The binder, a nanobody, covers a patch of helices and loops on the Pseudomonas Fic protein (filamentation induced by cAMP), where aromatic and aliphatic side chains lie among charged ones.

Target sequence: MGLVQVLNPTAVFCNDRERYYTMLSVADTGTTEGLEAWCIYVLKGVKDEIAKVDRLTDYAYLKHSILTPAVTFARQREWITKTEEAVLNKSITDRIVKSADLASVLPDLSGSQRTYLIKKLVSQGMLLPINEGARQYTIGFSNNYLMRGVIKGLREQGFIPQPLENP

Starting binder sequence: QVQLQESGGGLVQAGGSLRLSCAASGSISSLFSVGWYRQAPGKQRELVAHSLNDDNTNYADSVKGRFTISRDNAKNTVYLQMNSLKPEDTAVYYCNADSMEGFLELTDYWGQGTQVTVSS

Predicted starting complex, target first:
């Protein structure tokens, strides 16, 4: 059984065509809020479809095809540093990370430099504490520098309808 | 088609200030992200400032505390306020924006650039 048979991105959007077109029209308003709502809707739909699949395959696909490429996109735009890229990729790999886990990918940073880096990423929403005040973090993609790469990845993977052919 | 047009460059003495503007032509009711890059002679283009919104703004280390990026969404205009200018800030400054018009296009746009020259 191939991955295509267990992942049906078109079914996500065909199962609720009215809601799909409503969310698309919200995204077409061109606001940051509209785009975020669209991304959450698409990612939730992908997650729901993947729930019918082996969990390891689901996350491996999402990591490889969406999450890691989104971090790379932000790095290529210089929106994040190489050091920040390493932290974010570690967070994707481990899903939940703490400061000690990040030390392994930051061998040249002092403790104060690492603390500053984590605080910066948290303030920008790219790392999210698992609970208020927690010192464990997950990666975040909403309303931050990673969102554009997530949208690009979703389009490339066929989760977002292609635009009509250009002029 | 969206075009970006920079203005506000020029010659200024060290310690002075300039405000660059980047106006979008056409229908840009909202920008997804906006940024300023610069390229000095013989150097690679580098990020100066980038903004998604007021809470998500990045600056190059060399300009932190001196430059401020902002936008006026009603005028579809992005600004770069440059204070305490130094000769090493001399470069062509380019506006960059990712348009959300037609959400699915994911097109970025670049201005033609405006020269900033800081004399000692």
């Amino acid at each position: 059984m191939g991955l295509v048979q267990v992942l049906n991105p078109t079914a996500v959007f065909c199962n609720d065509r009215e809601r799909y077109y409503t969310m698309l029209s919200v995204a077409d308003t061109g606001t940051t809020e509209g785009l975020e709502a669209w991304c959450i809707y698409v990612l939730k739909g992908v997650k729901d479809e993947i729930a019918k699949v082996d969990r390891l395959t689901d996350y491996a696909y999402l990591k490889h095809s969406i999450l890691t490429p989104a971090v790379t996109f932000a790095r290529q735009r210089e929106w994040i540093t190489k050091t920040e890229e390493a932290v974010l990729n570690k967070s994707i790999t481990d899903r939940i990370v703490k400061s000690a886990d990040l030390a392994s990918v930051l061998p040249d940073l002092s403790g104060s430099q690492r603390t500053y880096l984590i605080k910066k990423l948290v303030s920008q929403g790219m790392l999210l504490p698992i609970n208020e005040g927690a010192r464990q973090y997950t990666i975040g993609f909403s309303n931050n520098y990673l969102m554009r790469g997530v949208i690009k990845g979703l389009r490339e993977q066929g989760f977002i309808p292609q635009p009509l052919e250009n002029p | 088609q969206v075009q970006l047009q920079e203005s506000g460059g020029g010659l200024v003495q060290a310690g002075g200030s300039l405000r660059l503007s980047c106006a979008a032509s056409g229908s840009i009711s909202s920008l997804f992200s906006v940024g300023w890059y610069r390229q000095a002679p013989g150097k690679q283009r580098e990020l100066v400032a980038h903004s998604l919104n007021d809470d998500n703004t990045n600056y190059a280390d060399s300009v932190k505390g001196r430059f401020t990026i902002s936008r006026d969404n009603a005028k579809n205009t992005v600004y770069l306020q440059m204070n305490s200018l130094k000769p090493e800030d001399t470069a062509v400054y380019y506006c960059n924006a990712d348009s959300m018009e037609g959400f699915l296009e994911l097109t970025d746009y670049w201005g033609q650039g405006t020269q900033v020259t800081v004399s000692s």

All structures and outcomes here are computed predictions about the interface, not measurements. Numbering runs sequentially along each chain, not by an antibody scheme. Each mutant is made from the incumbent, the best binder so far.

Is F32L+M100V+F103Y+L104S predicted to bind more weakly than the starting design, or more strongly? Binder Phe32 rests against target Met147 and Arg148, while CDR3's Met100, Phe103 and Leu104 cover target residues including Leu35 and Ile160. Much more weakly, the prediction says. No reliable pose emerges, perhaps because too much nonpolar bulk disappears at once.

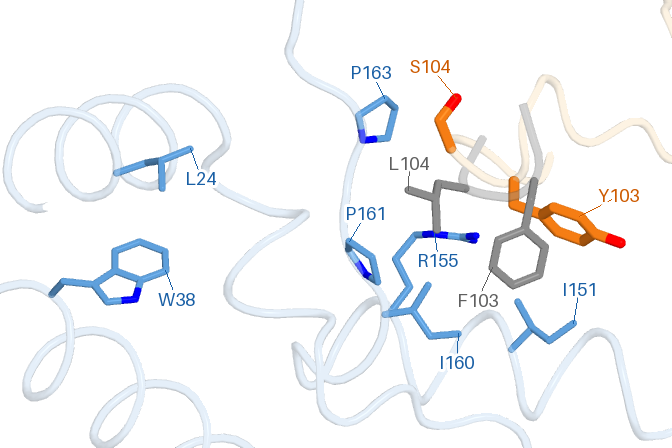
F103Y+L104S near target Trp38, Arg155 and Ile160, with old side chains gray, new ones orange and target residues blue. Dashes in these pictures mark polar contacts in a single prediction; the discussion ignores those that don't recur across predictions.

Does F32W+N58R+M100F+F103Y weaken or strengthen modelled binding? Three of these sites recur; the other, binder Asn58, hydrogen-bonds to target Gln124 and the Trp79 backbone. It strengthens predicted binding and becomes the incumbent. Arg58 keeps those bonds and adds a salt bridge to target Glu84, while Trp32 and Phe100 meet target Leu35, and Tyr103 reaches target Leu24 and Pro163. Charge pairing and broader aromatic surfaces may both help.

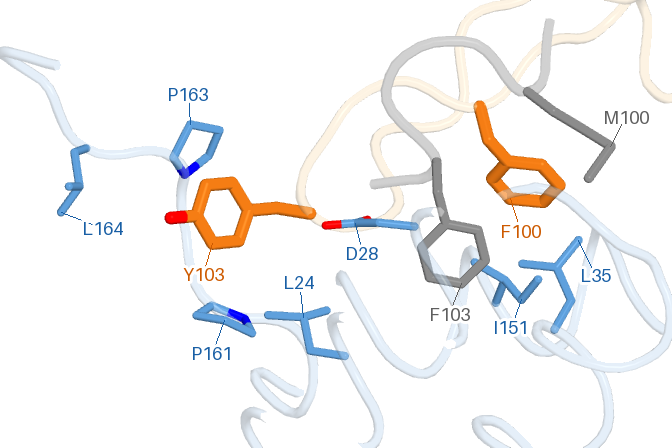
F103Y+M100F near target Leu24, Leu35, Ile151 and Pro163, with the old binder overlaid on the new pose.

Is T57I+R58K+G102R+D108E expected to harm binding? Binder Arg58 pairs with target Glu84, and Asp108 with target Arg77; Thr57 and Gly102 only graze the target. Yes, it is predicted to be harmful. Glu108 keeps its salt bridge, but Lys58 loses target Glu84 and Gln124, suggesting that arginine's longer reach and forked tip matter.

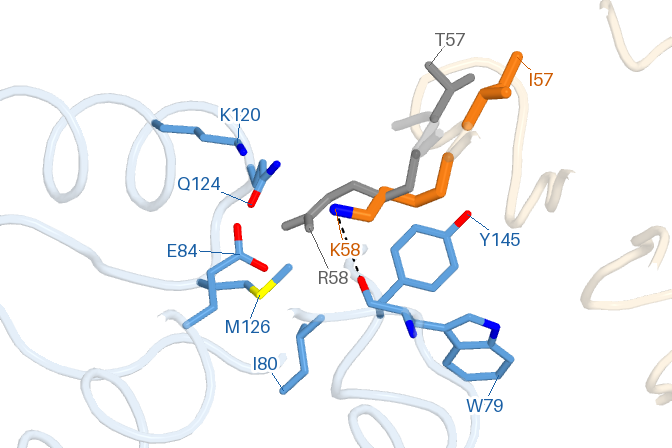
R58K+T57I near target Trp79, Glu84, Gln124 and Tyr145.

Would D55P+L106V+D108E be expected to bind less tightly than the incumbent, or more? Binder Asp55 has no steady partner, Leu106 lies against target Arg148 and Ile151, and Asp108 pairs with target Arg77. More tightly, as modelled, so these mutations are kept. Pro55 brushes target Ser123 and Gln124, while Val106 and Glu108 retain their arginine partners. Proline may steady CDR2, but the contacts offer no clear explanation.

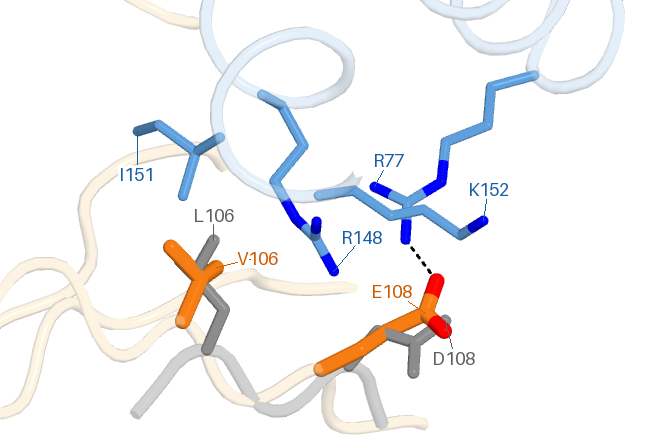
L106V+D108E near target Arg77, Arg148 and Ile151.

Does D98K+F100P+Y103F+V106F loosen or tighten computed binding? Binder Asp98 forms salt bridges with target Arg77 and Arg148; the other three cover target Met147, Arg148, Ile151 and Pro163. It loosens predicted binding sharply, leaving no trustworthy pose. Lysine facing arginines probably brings repulsion, and proline may distort CDR3.

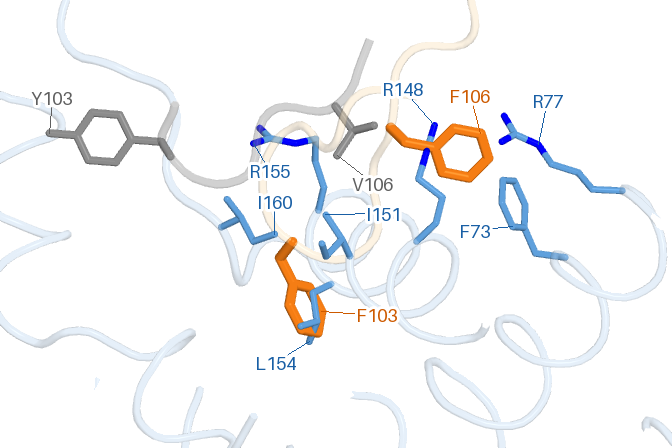
Y103F+V106F overlaid on the earlier pose, near target Arg148, Ile151 and Arg155.

Is S51G+N53T+Y103A+L104M likely to hurt? Binder Ser51 and Asn53 hardly reach the target, whereas Tyr103 leans on target Pro163 and Leu104 on target Ile160. Yes, the computed loss is large. Met104 gains target Ala27, Leu35 and Trp38, but Ala103 gives up Pro163 and a backbone hydrogen bond to target Arg155. Losing the ring plausibly outweighs the added packing.

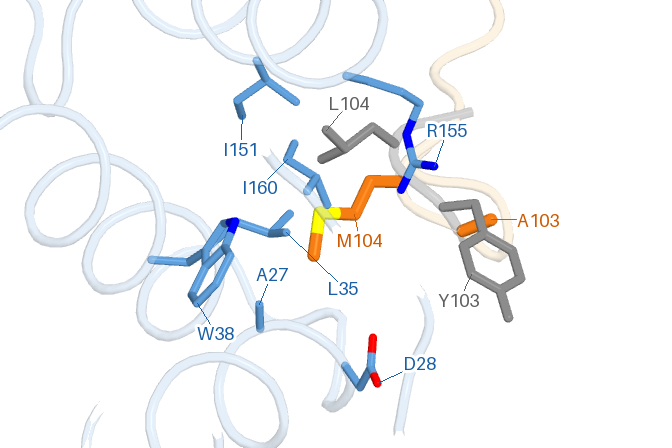
L104M+Y103A near target Trp38, Arg155 and Ile160, with the old binder overlaid on the new pose.

Is H50W+L52T+E105Q+V106Q predicted to make a weaker binder or a stronger one? Binder His50 hydrogen-bonds to target Trp79 and Tyr145, Leu52 touches target Asn144 and Tyr145, and Glu105 and Val106 meet target Arg155 and Arg148 respectively. Far weaker, by prediction. The mutant cannot be placed reliably; tryptophan may be too large for histidine's niche, though the other mutations could contribute.

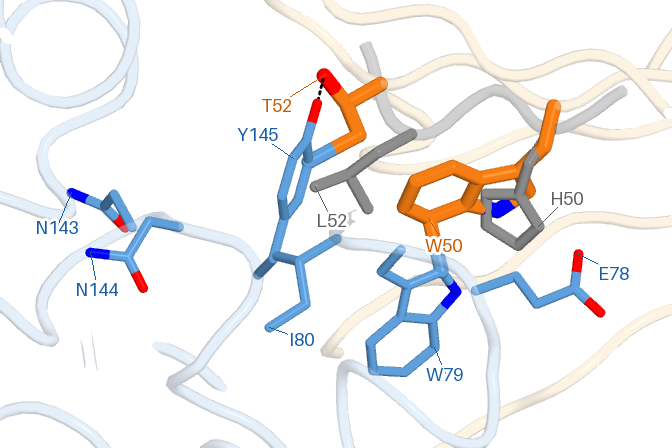
H50W+L52T near target Trp79, Asn144 and Tyr145.

Does L52I+P55L+L104V+V106Y weaken or strengthen predicted binding? Binder Leu52 contacts target Asn144 and Tyr145, Pro55 skims target Gln124, and Leu104 and Val106 meet target Ile160 and Arg148 respectively. It weakens the modelled interface. Ile52, Leu55 and Tyr106 keep similar contacts, but Val104 seems too short to reach its partner. Binder Asp98 also loses its salt bridge to target Arg77.

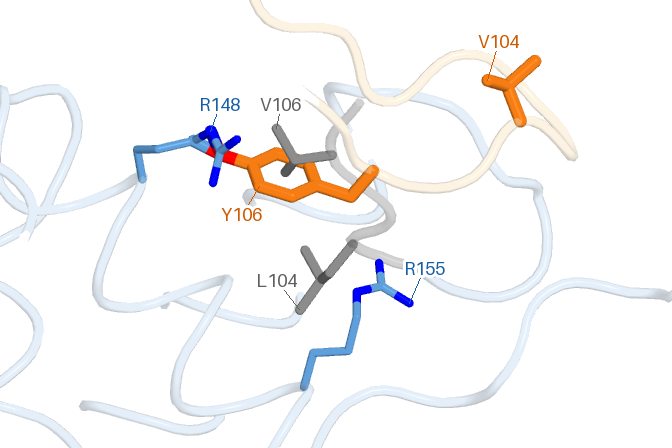
L104V+V106Y near target Arg148 and Arg155, with the old binder overlaid on the new pose.

Is L52V+D98E+E101M+V106P likely to be damaging? Binder Leu52 touches target Asn144 and Tyr145, Asp98 bridges target Arg77 and Arg148, Val106 also meets that Arg148, and Glu101 has no steady partner. No, it is predicted to help, and becomes the incumbent. Glu98 pairs with Arg148 alone, and Pro106 packs there too. Binder framework hydrogen bonds around target Arg77 vanish, while CDR2 gains others to target Asn143 and Gln124, perhaps because the smaller Val52 lets it settle closer.

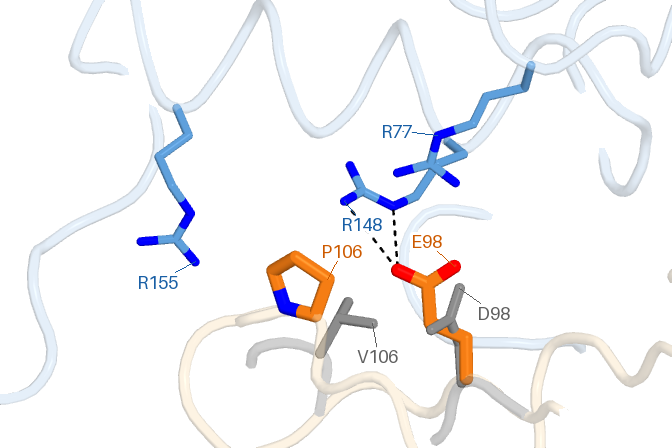
D98E+V106P near target Arg77, Arg148 and Arg155, with the old binder overlaid on the new pose.

Would L31F+T57I+G102R be expected to bind more weakly or more strongly? Binder Leu31 makes no lasting contact, while Thr57 and Gly102 graze target Tyr145 and Pro163 respectively. Probably neither; the predictions are roughly equal, and the incumbent stays. None of the new side chains engages the target firmly, which may be why.

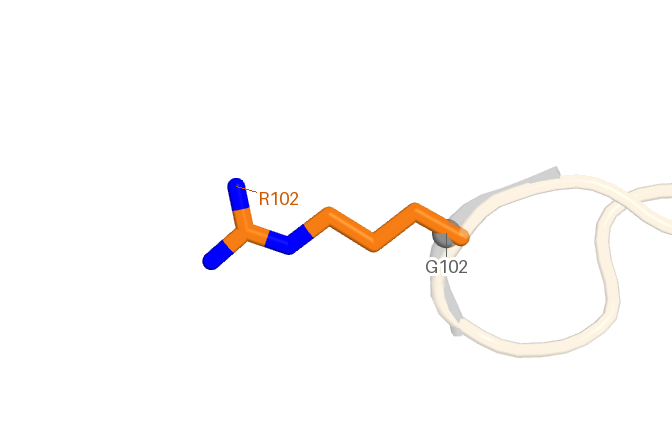
G102R, with no target residue close enough to draw.

Does S33G+P55D+T57I+R58N reduce or improve modelled binding? Binder Ser33 and Thr57 make little or no contact, but Pro55 sits against target Gln124 and Arg58 pairs with target Glu84. It greatly reduces predicted binding. Asp55 loses contact, and Asn58 bonds to the backbone of target Glu78 and Trp79 without the salt bridge or aromatic packing. These reversions probably undo much of CDR2's fit.

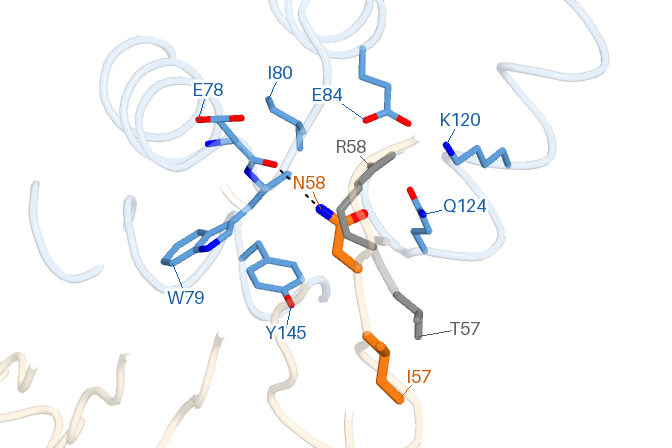
R58N+T57I near target Glu78, Trp79, Glu84 and Tyr145.

Is N53Q+R58N+F100L+L104V likely to be harmful? In that order, the old binder residues engage the target's Asn143 backbone, Glu84, Ile151 and the patch around Trp38. Yes, severely so in the prediction, with no dependable pose. Shrinking side chains in CDR2 and CDR3 together probably removes support from both loops.

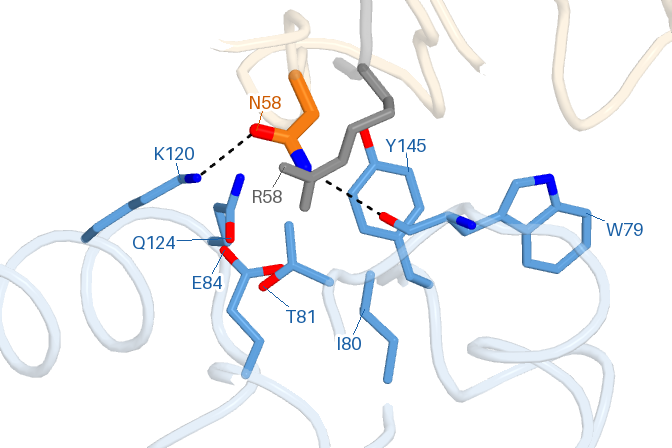
R58N near target Trp79, Glu84 and Tyr145.

Is D54E+T57I+G102R predicted to hold the target less firmly, or more? Binder Asp54 has no steady partner; Thr57 and Gly102 lightly touch target Tyr145 and Pro163. About equally, as computed, so the incumbent remains. Glu54 stays unengaged and Arg102 merely skims target Asp28 and Pro163, consistent with tolerant positions at the rim.

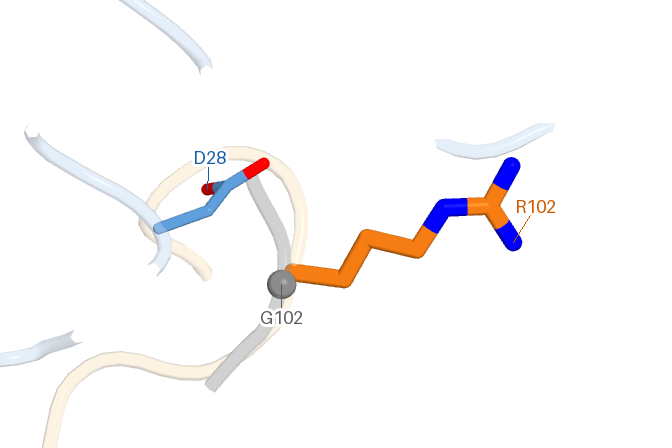
G102R near target Asp28.

Does H50I+P55G+T57N+L104F weaken or strengthen computed binding? Binder His50 nestles against target Trp79 and Tyr145, Thr57 grazes the latter, Pro55 meets target Gln124, and Leu104 contacts target Ala27, Trp38 and Ile160. Predicted binding weakens drastically, and no convincing pose remains. Isoleucine cannot reproduce histidine's side-chain hydrogen bond, glycine may loosen CDR2, and phenylalanine may crowd its site; these possibilities cannot be separated.

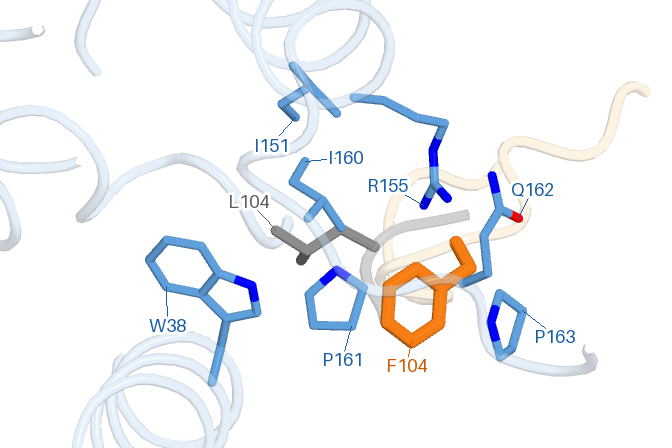
L104F overlaid on the earlier pose, near target Trp38, Arg155 and Ile160.

Is T57I+S99K+G102R expected to impair binding? Binder Ser99 has no regular contact, while Thr57 and Gly102 just reach target Tyr145 and Pro163. Yes, a large loss is predicted. Arg102 gains a salt bridge to target Asp28, but the pose shifts and CDR2 loses hydrogen bonds from Asn53 and Pro55. Since T57I+G102R is tolerated in two earlier mutants of this incumbent, S99K is the likeliest cause, perhaps by adding positive charge near the target's arginines.

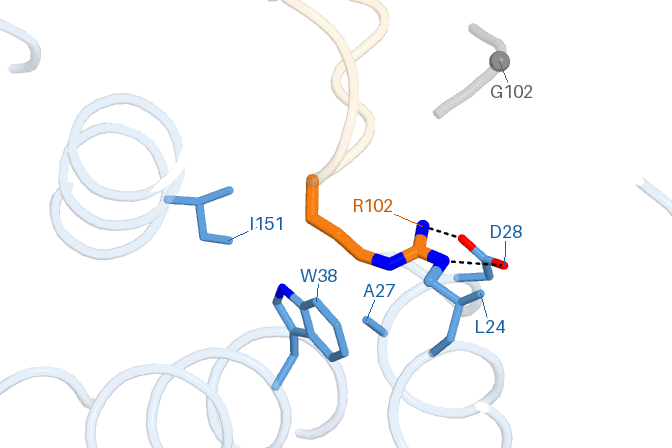
G102R near target Leu24, Asp28 and Trp38, with the old binder overlaid on the new pose.

Is T57I+R58N+P106V+T107V predicted to bind worse than the incumbent, or better? Binder Arg58 pairs with target Glu84 and Pro106 rests on target Arg148; the threonines make little or no contact. Much worse, by prediction. Val106 keeps its partner and Asn58 still lies against target Trp79 and Tyr145, so the missing salt bridge is the leading suspect. Every mutant that replaces Arg58 fares worse, though none changes it alone.

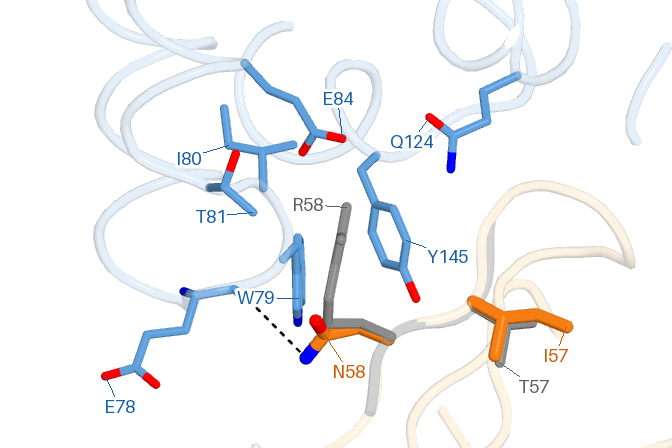
R58N+T57I near target Trp79, Glu84, Gln124 and Tyr145.

Which design comes out best overall? It is the one carrying F32W+L52V+D55P+N58R+D98E+M100F+E101M+F103Y+L106P+D108E. It is predicted to bind far better than the starting design, with moderate confidence in its modelled interface.

Final binder sequence: QVQLQESGGGLVQAGGSLRLSCAASGSISSLWSVGWYRQAPGKQRELVAHSVNDPNTRYADSVKGRFTISRDNAKNTVYLQMNSLKPEDTAVYYCNAESFMGYLEPTEYWGQGTQVTVSS

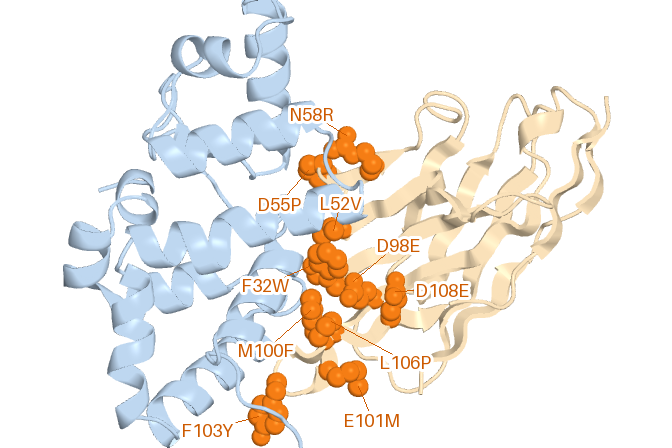
The whole final complex, with the target pale blue, the binder pale orange and side chains that differ from the start as orange spheres.

What does this target want from a binder? Because the mutations come in groups, individual preferences are inferences. In CDR2, the predictions favor His50 against target Trp79 and Tyr145, a compact Val52, Pro55 beside target Gln124, and especially Arg58 reaching target Glu84.

Around target Arg148, they favor an acidic residue at binder position 98, aromatics at 32 and 100, and a small nonpolar residue at 106. Further along CDR3, they favor an aromatic at 103 against target Pro163, and leucine at 104 against target Trp38 and Ile160.

Binder positions 31, 54, 57 and 102 appear tolerant but offer no gain. The predictions argue against lysine at 98 or 99, replacing His50 or Arg58, and shrinking the side chains at 103 or 104.